# Substitutions in an antibody Fv directed at a DinB superfamily protein

The target was a DinB superfamily protein from Micromonospora.

Target sequence: MTLQFPSPTVPAAGRTEVFLRYLDYFRESVVAKVSALTEDDVRRSALPSGWTPLELVKHLRYVELRWIEWGFQGRDVGDPWGDRRDDRWYVAPEETREDLLAALRAQGRHTRAVVEGSELSAIGAPGERWDGADPASLERVLFHLVQEYARHVGHLDIVAELAGGPVGE

Starting Fv, numbered sequentially along each chain: VH: EVTLKESGPALVKPTQTLTLTCTFSGFSLSSSAVSVGWIRQPPGKALEWLANIFGDDTKRYNPSLKNRLTISKDTSKNQVVLTMTNMDPVDTATYYCARKEISEFDVWGQGTMVTVSS VL: DIQMTQSPSSLSASVGDRVTITCLASEDINLILAWYQQKPGKAPKLLIYAANALESGVPSRFSGSGSGTDYTLTISSLQPEDFATYYCQQGRSKTTTFGGGTKVEIK

This is the structural model for those sequences.
């Protein structure tokens, strides 16, 4: 299933809806492309030094976790860098594609709930995410998430095509 | 099909150590964002959180009970184990395990009643 | 430790009534609040997470609101299956705490 791209020609009630539509669109694009790859290809990198598609899925889920839960909400998330091991993205053998995609979708529902319950101008709670700086606004966090998704969906498009999967846009 | 089930003794004598096992299926306890927690409820009383363990082995304990609680996991068996020392009749309760995914306890076991009496 | 004060401790209501339950946190919990429903002899069931989001399969007559320290669960038109005990729970800190519960009884 494919969500409609939230082009500027599609009416939107405001900036919050625009952010959420882009995040939903990109997240569903990740799900669709990763679902179309073989079990072997989701765990193989097409790049000499690169990451695998499952590692990208887990990374994107953790990017949302780090900025929404850990940053904006100031929530205890355990290890906020659980997508990494030895300075690399990492997916353990027991972490299945089904579980990782479900976790990404669950993260998306939580992100939507937090954003819908908050003003874009709301400032994040104090916490470790800010690295000693003042917390940012929700709007600044959402822009960061949109750029993370846009950049990594582009990476995923290339990797998927190299593996013989679906072509990008 | 996410399920959790508590197992352990129904009756414990005062001063003994209680060991409860939560066996789960339908998810992996392998990431820091997912955890399994223990919550108890004395008959007719409110819920009381005991402990959580995250996929990365991070552990959180109720501060008032911290000296009596140990939580651990065995991911190869899909199990989480809670140990509570020096049981007292006031610890009589139904003990639940539950999954905490993202923010909240979204799936609960059926609970197991533990009675502490001589 | 964040304390959760839930009120009322019990209430009586009729089918069709609008019911409001409140939860007060001892410090700002930034929407990290859940509501649970528990029927006698059963495990709690998650109704609302992130203060205002309905868990899958929860009827739309349930709603959550609030911010900061003050949160509310509303049942817009009470149904027979809604007679239960309700708990709030904060997840902001490293310790999890529940409210004392609100028993909703048939009038």
């Amino acid at each position: 299933m494919t969500l409609q791209f939230p082009s500027p020609t599609v009416p939107a009630a405001g900036r919050t809806e625009v952010f959420l539509r882009y995040l939903d669109y990109f997240r569903e694009s990740v799900v669709a492309k990763v679902s179309a790859l073989t079990e072997d290809d989701v765990r193989r990198s097409a790049l000499p030094s690169g990451w695998t598609p499952l590692e990208l899925v887990k990374h994107l889920r953790y990017v949302e976790l780090r900025w929404i839960e850990w940053g904006f909400q100031g929530r205890d998330v355990g290890d906020p860098w659980g997508d990494r091991r030895d300075d690399r993205w990492y997916v353990a053998p027991e972490e299945t594609r089904e579980d990782l995609l479900a976790a990404l979708r669950a993260q998306g529902r939580h992100t939507r709930a937090v954003v819908e319950g908050s003003e874009l101008s709301a400032i994040g709670a104090p916490g470790e995410r800010w690295d000693g700086a003042d917390p940012a606004s929700l709007e600044r966090v959402l822009f960061h998430l949109v750029q993370e998704y846009a950049r990594h969906v582009g990476h995923l498009d290339i990797v998927a095509e190299l593996a013989g999967g679906p072509v990008g846009e | 099909e996410v399920t959790l089930k508590e197992s352990g003794p129904a009756l414990v004598k005062p001063t003994q150590t209680l060991t409860l096992t939560c066996t789960f299926s339908g998810f992996s306890l392998s990431s820091s964002a997912v955890s399994v927690g223990w919550i108890r409820q004395p008959p007719g009383k409110a819920l009381e959180w005991l402990a959580n363990i995250f996929g990365d082995d991070t552990k959180r304990y109720n501060p008032s009970l911290k000296n009596r609680l140990t939580i651990s996991k065995d991911t190869s068996k899909n199990q989480v184990v809670l140990t509570m020392t020096n049981m007292d009749p006031v610890d009589t309760a139904t003990y639940y395990c539950a999954r905490k995914e993202i923010s909240e306890f979204d799936v609960w076991g059926q609970g197991t009643m533990v009675t502490v009496s001589s | 430790d964040i304390q959760m004060t839930q009120s009322p401790s019990s209430l009586s209501a009729s089918v069709g009534d609008r019911v409001t339950i409140t939860c007060l946190a001892s410090e700002d919990i930034n929407l990290i609040l859940a509501w649970y429903q528990q029927k006698p002899g059963k495990a709690p069931k998650l109704l609302i997470y992130a203060a205002n989001a309905l868990e899958s399969g929860v009827p739309s007559r349930f709603s959550g609101s609030g911010s900061g320290t003050d949160y509310t669960l509303t049942i817009s038109s009470l149904q027979p299956e809604d007679f239960a005990t309700y708990y709030c729970q904060q997840g902001r800190s490293k310790t999890t705490t529940f409210g004392g519960g609100t028993k909703v009884e048939i009038k």

All structures and effects described here were predicted, and none was measured.

## VH Thr58Leu with VL Leu31Met and Ala53Gln

The prediction was that VH Thr58Leu, VL Leu31Met and VL Ala53Gln together greatly weakened binding relative to the starting design, the first baseline. All three original residues made only glancing contact with the target: Thr58 in CDR-H2 with Gly78 and Asp79, Leu31 in CDR-L1 with Gln73, Gly117 and Ser118, and Ala53 in CDR-L2 with Ala113. The mutant could not be placed reliably on the target and was discarded. Such faint contacts did not explain so large a loss.

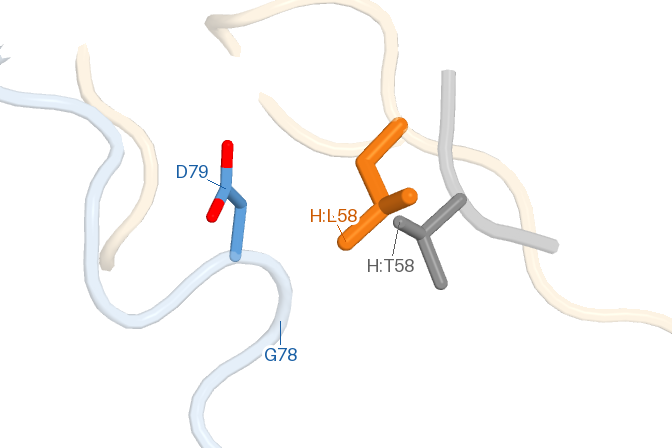
VH Thr58Leu beside target Gly78 and Asp79, with the old side chain in gray, the new one in orange and target residues in blue. Throughout, dashed lines are the polar contacts of just the one model drawn; a bond that most other predictions lack is treated as absent in the text.

## VH Asp56Tyr, Arg60His and Ser103Tyr

Combining VH Asp56Tyr, Arg60His and Ser103Tyr seemed to hurt predicted binding severely. In CDR-H2, Asp56 had hydrogen-bonded to the backbone of target Asp79, and Arg60 had formed a salt bridge with target Asp76. Ser103 in CDR-H3 had bonded through its backbone to target Arg75.

No dependable complex emerged, and the baseline stood. Histidine, shorter than arginine and mostly uncharged, probably could not maintain the salt bridge, and the tyrosines may have crowded the site, but these effects could not be separated.

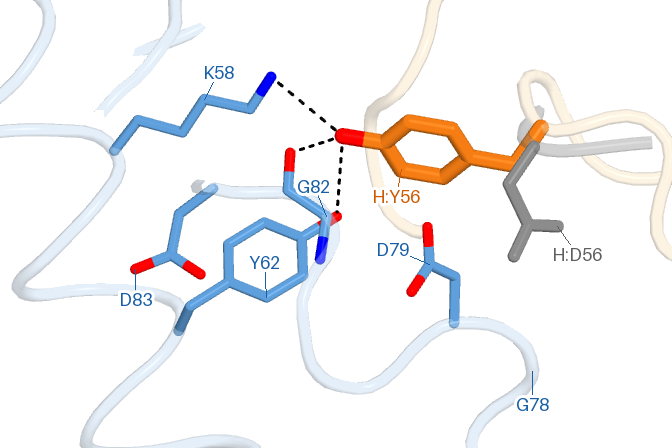
VH Asp56Tyr among target residues including Tyr62, Gly78 and Asp79.

## VH Ala33Gly with VL Asn30Arg and Arg92Tyr

In silico, the affinity of the VH Ala33Gly, VL Asn30Arg and VL Arg92Tyr mutant declined relative to the baseline. Ala33 in CDR-H1 had only brushed target Arg61, Tyr62 and Leu65. Asn30 in CDR-L1 had hydrogen-bonded to the target backbone at Phe72 and Gln73, and Arg92 in CDR-L3 had done so at Gly74 and Asp76. Some of these bonds may have been disturbed, although the mutant's position was too uncertain to tell. It was set aside.

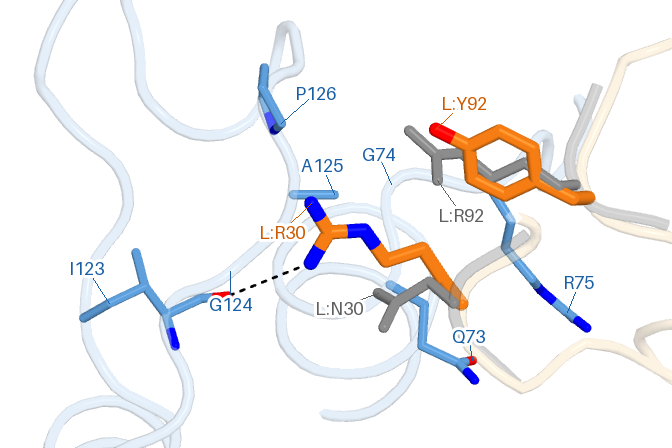
VL Arg92Tyr and Asn30Arg near target Gln73 to Arg75 and Ile123 to Pro126.

## VL Ile32Gln

The affinity of the VL Ile32Gln mutant was estimated to be far lower than that of the baseline. Ile32 in CDR-L1 had rested against target Gln73 and Arg75, whereas glutamine yielded no trustworthy binding geometry. Both target side chains carry methylene groups beneath their polar tips, so a branched hydrophobic neighbor may have suited them better than a flexible amide that is costly to strip of water. Isoleucine was retained.

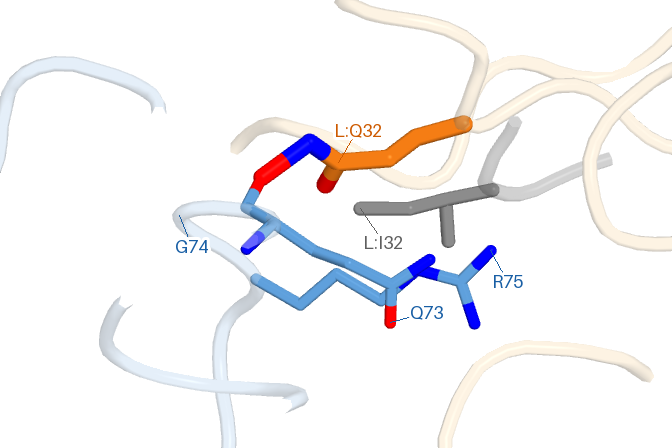
VL Ile32Gln beside target Gln73, Gly74 and Arg75.

## VH Ser31Arg and Glu101Asp with VL Ile32Lys

Modelling suggested that VH Ser31Arg, VH Glu101Asp and VL Ile32Lys weakened binding sharply. Ser31 in CDR-H1 had hydrogen-bonded to target Tyr62, while Glu101 in CDR-H3 had grazed target Ala103. Lysine replaced the hydrophobic contact at VL 32 and would have brought positive charge near target Arg75. That made it a plausible culprit, though the mutant gave no reliable structure to confirm this. The baseline was unchanged.

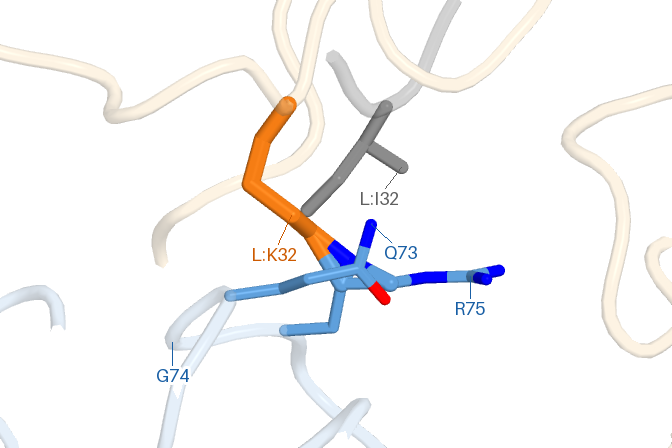
VL Ile32Lys beside target Gln73, Gly74 and Arg75.

## VH Ser32Lys, Ala33Lys and Ser103Ile

The VH Ser32Lys, Ala33Lys and Ser103Ile substitutions appeared to do great harm to computed binding. Ser32 in CDR-H1 had fitted closely against the target, hydrogen-bonding to Tyr62 and the backbone of Asp79. Ala33 had also lain near Tyr62, and the Ser103 backbone had engaged target Arg75. Enlarging all three small residues may have prevented a close approach. No convincing complex was found, and the mutant was dropped.

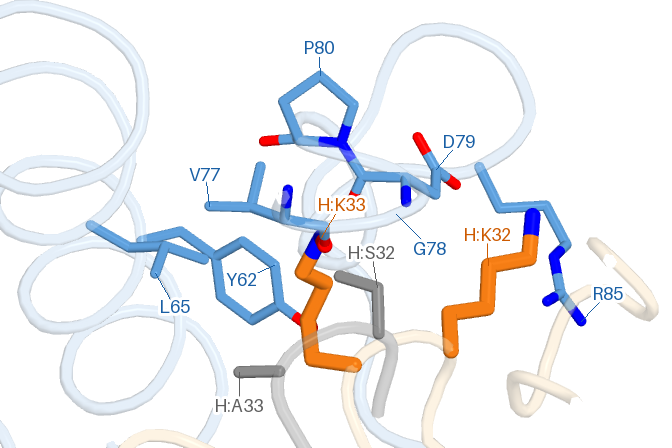
VH Ala33Lys and Ser32Lys near target Tyr62, Leu65 and Val77 to Pro80.

## VL Asn30Phe

In silico, the affinity of the VL Asn30Phe mutant improved greatly over the baseline. Asparagine had used its side chain to bond to the backbone of target Phe72 and Gln73. Phenylalanine instead bonded to Gln73 through its own backbone and lay against Gln73, Gly124 and Ala125. Glycine and alanine leave a loop's surface accessible, which probably gave the flat ring a good seat.

Nearby, VL Leu31 gained packing against target Val114, while VL Asn52 and Arg92 gained hydrogen bonds to the target backbone at Ala113 and Gln73, respectively. This mutant became the baseline.

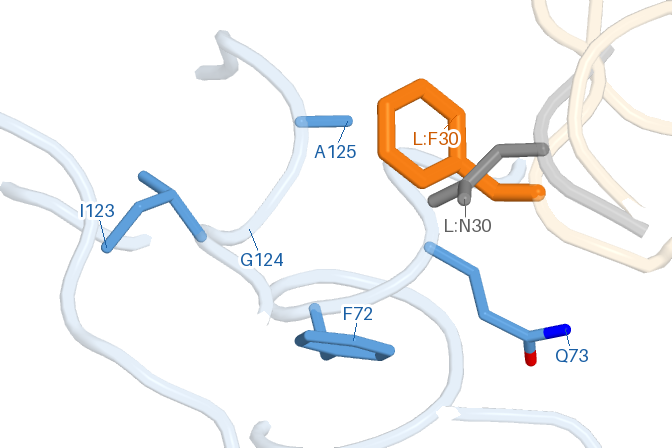
VL Asn30Phe with target Phe72, Gln73 and Ile123 to Ala125.

## VH Ala33Gly and Phe54Leu

With VH Ala33Gly and Phe54Leu, affinity was estimated to be close to that of the baseline. In that baseline, the Ala33 backbone bonded to target Tyr62, whereas glycine made no persistent contact. Phe54 in CDR-H2 had covered target Val77 and Gly78, which leucine scarcely reached. Possibly in compensation, VH Ser32 gained packing against Tyr62, and VH Asp56 no longer lay close to the like charge of target Asp79. Neither substitution was kept.

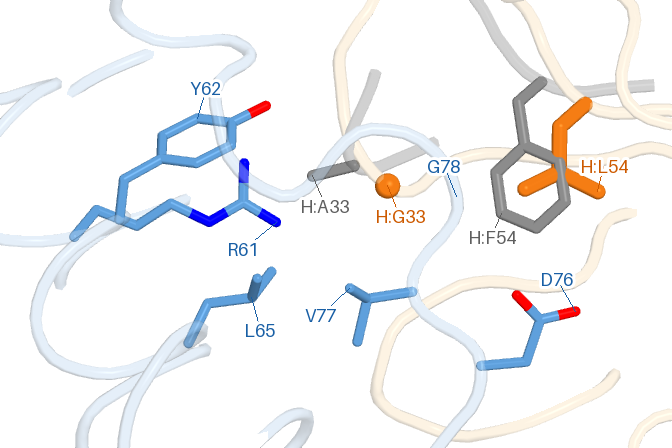
VH Phe54Leu and Ala33Gly near target residues including Tyr62, Val77 and Gly78.

## VH Thr58Ile

The prediction was that VH Thr58Ile left binding essentially unchanged. Threonine had only skimmed target Gly78 and Asp79, and isoleucine, similarly branched but larger and nonpolar, packed against both. The added contact was evidently insufficient by itself, and the baseline stayed.

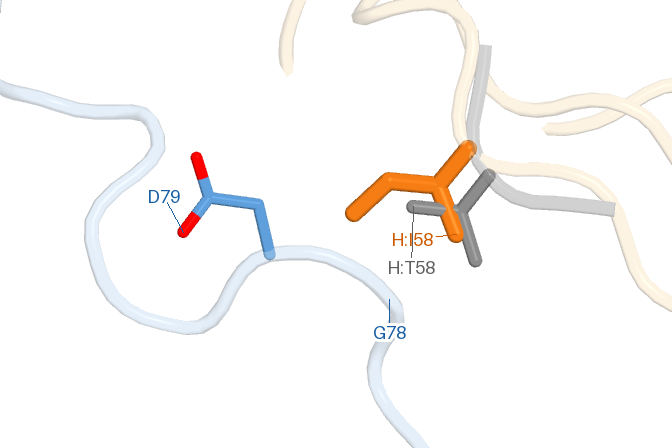
VH Thr58Ile beside target Gly78 and Asp79.

## VH Asp56Ser and Thr58Ile with VL Ala53Gly

Together, VH Asp56Ser, VH Thr58Ile and VL Ala53Gly seemed to help predicted binding. Asp56 had bonded to the backbone of target Asp79 at the price of holding two negative charges close together. Serine gave up both the bond and the repulsion. Ile58 again packed against Gly78 and Asp79, and Gly53, like alanine, hardly met target Ala113.

Elsewhere, VH Ser30 gained a hydrogen bond to target Glu94, VH Glu101 a salt bridge with target Arg61, and VH Ser103 packing against target Arg75. VH Ser32 lost its hold on Asp79, and VH Glu104 lost a salt bridge with Arg75. Since Thr58Ile alone had been neutral, charge relief was a reasonable explanation, although Asp56Ser was not isolated. All three substitutions entered the baseline.

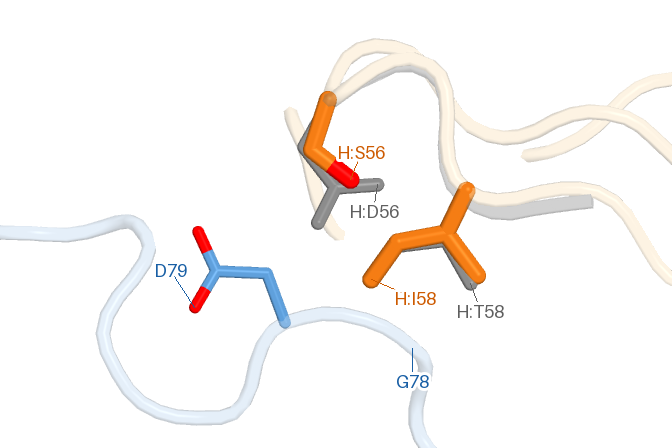
VH Thr58Ile and Asp56Ser beside target Gly78 and Asp79.

## VH Phe54Glu with VL Ile32Val

The computed affinity of the VH Phe54Glu and VL Ile32Val mutant improved over the baseline. Valine preserved the packing against target Gln73 and Arg75, consistent with a preference for a branched hydrophobic residue there. Glu54 traded the ring's packing for light contact with target Val77 to Asp79, and the salt bridge between VH Glu101 and target Arg61 disappeared. The contacts thus did not explain the gain, and neither substitution could be credited alone. Both were carried forward.

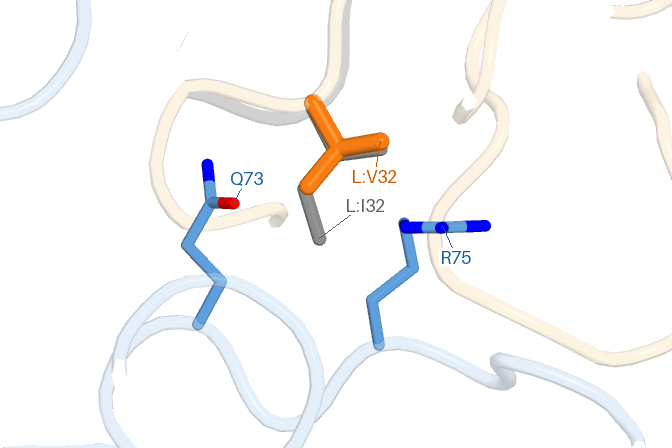
VL Ile32Val beside target Gln73 and Arg75.

## VH Ser103Ala

The VH Ser103Ala mutant was estimated to bind about as tightly as the baseline. Alanine lay against target Arg75 just as serine had, suggesting that the hydroxyl contributed little at this CDR-H3 position. Serine was retained.

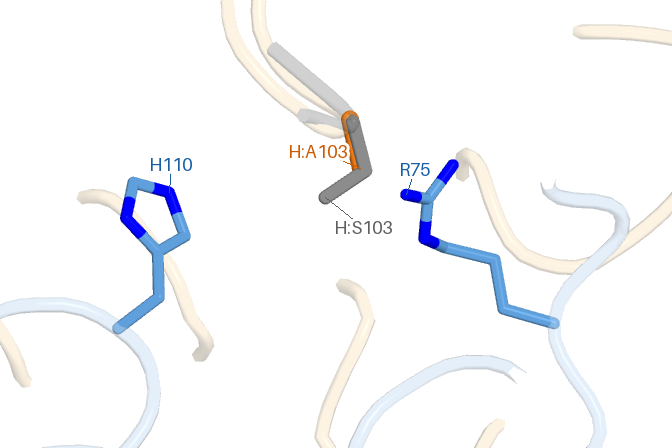
VH Ser103Ala with target Arg75 and His110.

## VL Arg92Ile

Modelling suggested that VL Arg92Ile left binding much as it was. Arginine's hydrogen bond to the backbone of target Gln73 and its contact with Gly74 gave way to packing against Arg75. The backbone-to-backbone bond with target Asp76 survived. That bond needs no particular side chain, which may explain the tolerance. The substitution was not adopted.

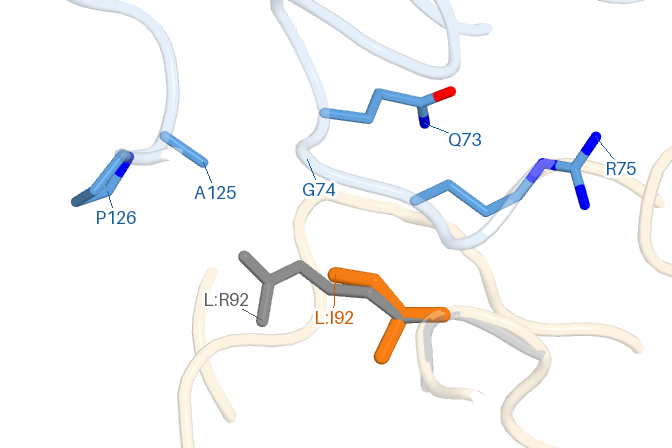
VL Arg92Ile near target Gln73 to Arg75, Ala125 and Pro126.

## VH Ile102Leu with VL Ala50Val and Asn52Tyr

VH Ile102Leu, VL Ala50Val and VL Asn52Tyr seemed to have no net effect on predicted binding. In CDR-H3, Leu102 kept the backbone bond to target Arg75 and the packing against Gln107 and His110, but lost Ala106. In CDR-L2, Val50 pressed on target His110, Ala113 and Val114, which alanine had only grazed, while Tyr52 exchanged a hydrogen bond and packing at Ala113 for contact with Gly117. VH Glu101 gained a salt bridge with target Arg109. Gains and losses may have cancelled, and the baseline stood.

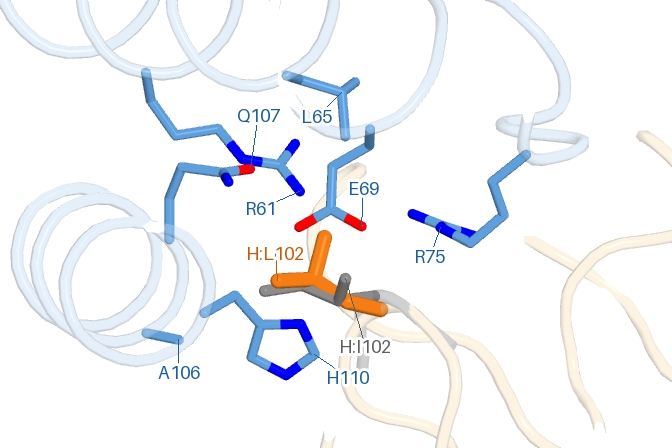
VH Ile102Leu among target residues including Arg75, Ala106, Gln107 and His110.

## The final design and the target's preferences

The best design carried VH Phe54Glu, Asp56Ser and Thr58Ile with VL Asn30Phe, Ile32Val and Ala53Gly. It was predicted to bind far better than the starting Fv, and its interface was modelled with confidence.

Final sequence: VH: EVTLKESGPALVKPTQTLTLTCTFSGFSLSSSAVSVGWIRQPPGKALEWLANIEGSDIKRYNPSLKNRLTISKDTSKNQVVLTMTNMDPVDTATYYCARKEISEFDVWGQGTMVTVSS VL: DIQMTQSPSSLSASVGDRVTITCLASEDIFLVLAWYQQKPGKAPKLLIYAANGLESGVPSRFSGSGSGTDYTLTISSLQPEDFATYYCQQGRSKTTTFGGGTKVEIK

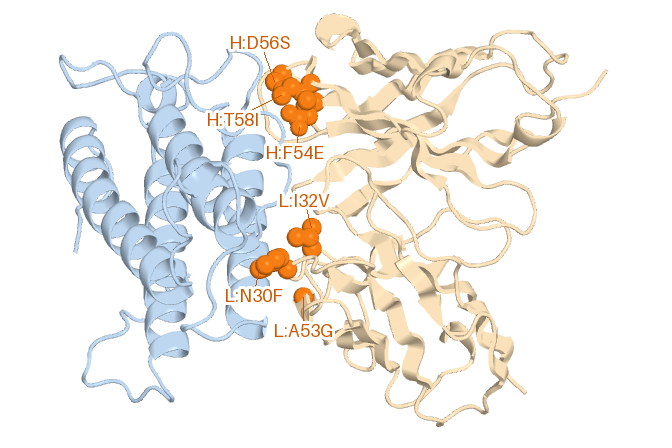
The final complex, with the target in pale blue, the binder in pale orange and side chains that differ from the start as orange spheres.

The predictions favored a binder that gripped the target from Gln73 to Asp79 and along the helical face from Ala106 to Gly117. The clearest preferences were for phenylalanine at VL 30, against target Gln73 and Ala125, and a branched hydrophobic residue at VL 32, against Gln73 and Arg75. VH Arg60 and the VL 92 backbone held target Asp76. The helix was met by hydrophobic VH Ile102 and VL Leu31, aromatic VL Tyr49, and hydrogen bonds from VH Glu104 and VL Asn52, none of them tested alone. Near target Asp79, the favored combination had a small neutral residue at VH 56 and isoleucine at VH 58. Neither a ring at VH 54 nor arginine at VL 92 appeared necessary.

The predictions argued against a polar or charged residue at VL 32. Less firmly, because the evidence came from combined substitutions, they also disfavored replacing VH Arg60 or adding bulk at VH 31 to 33, 56 and 103.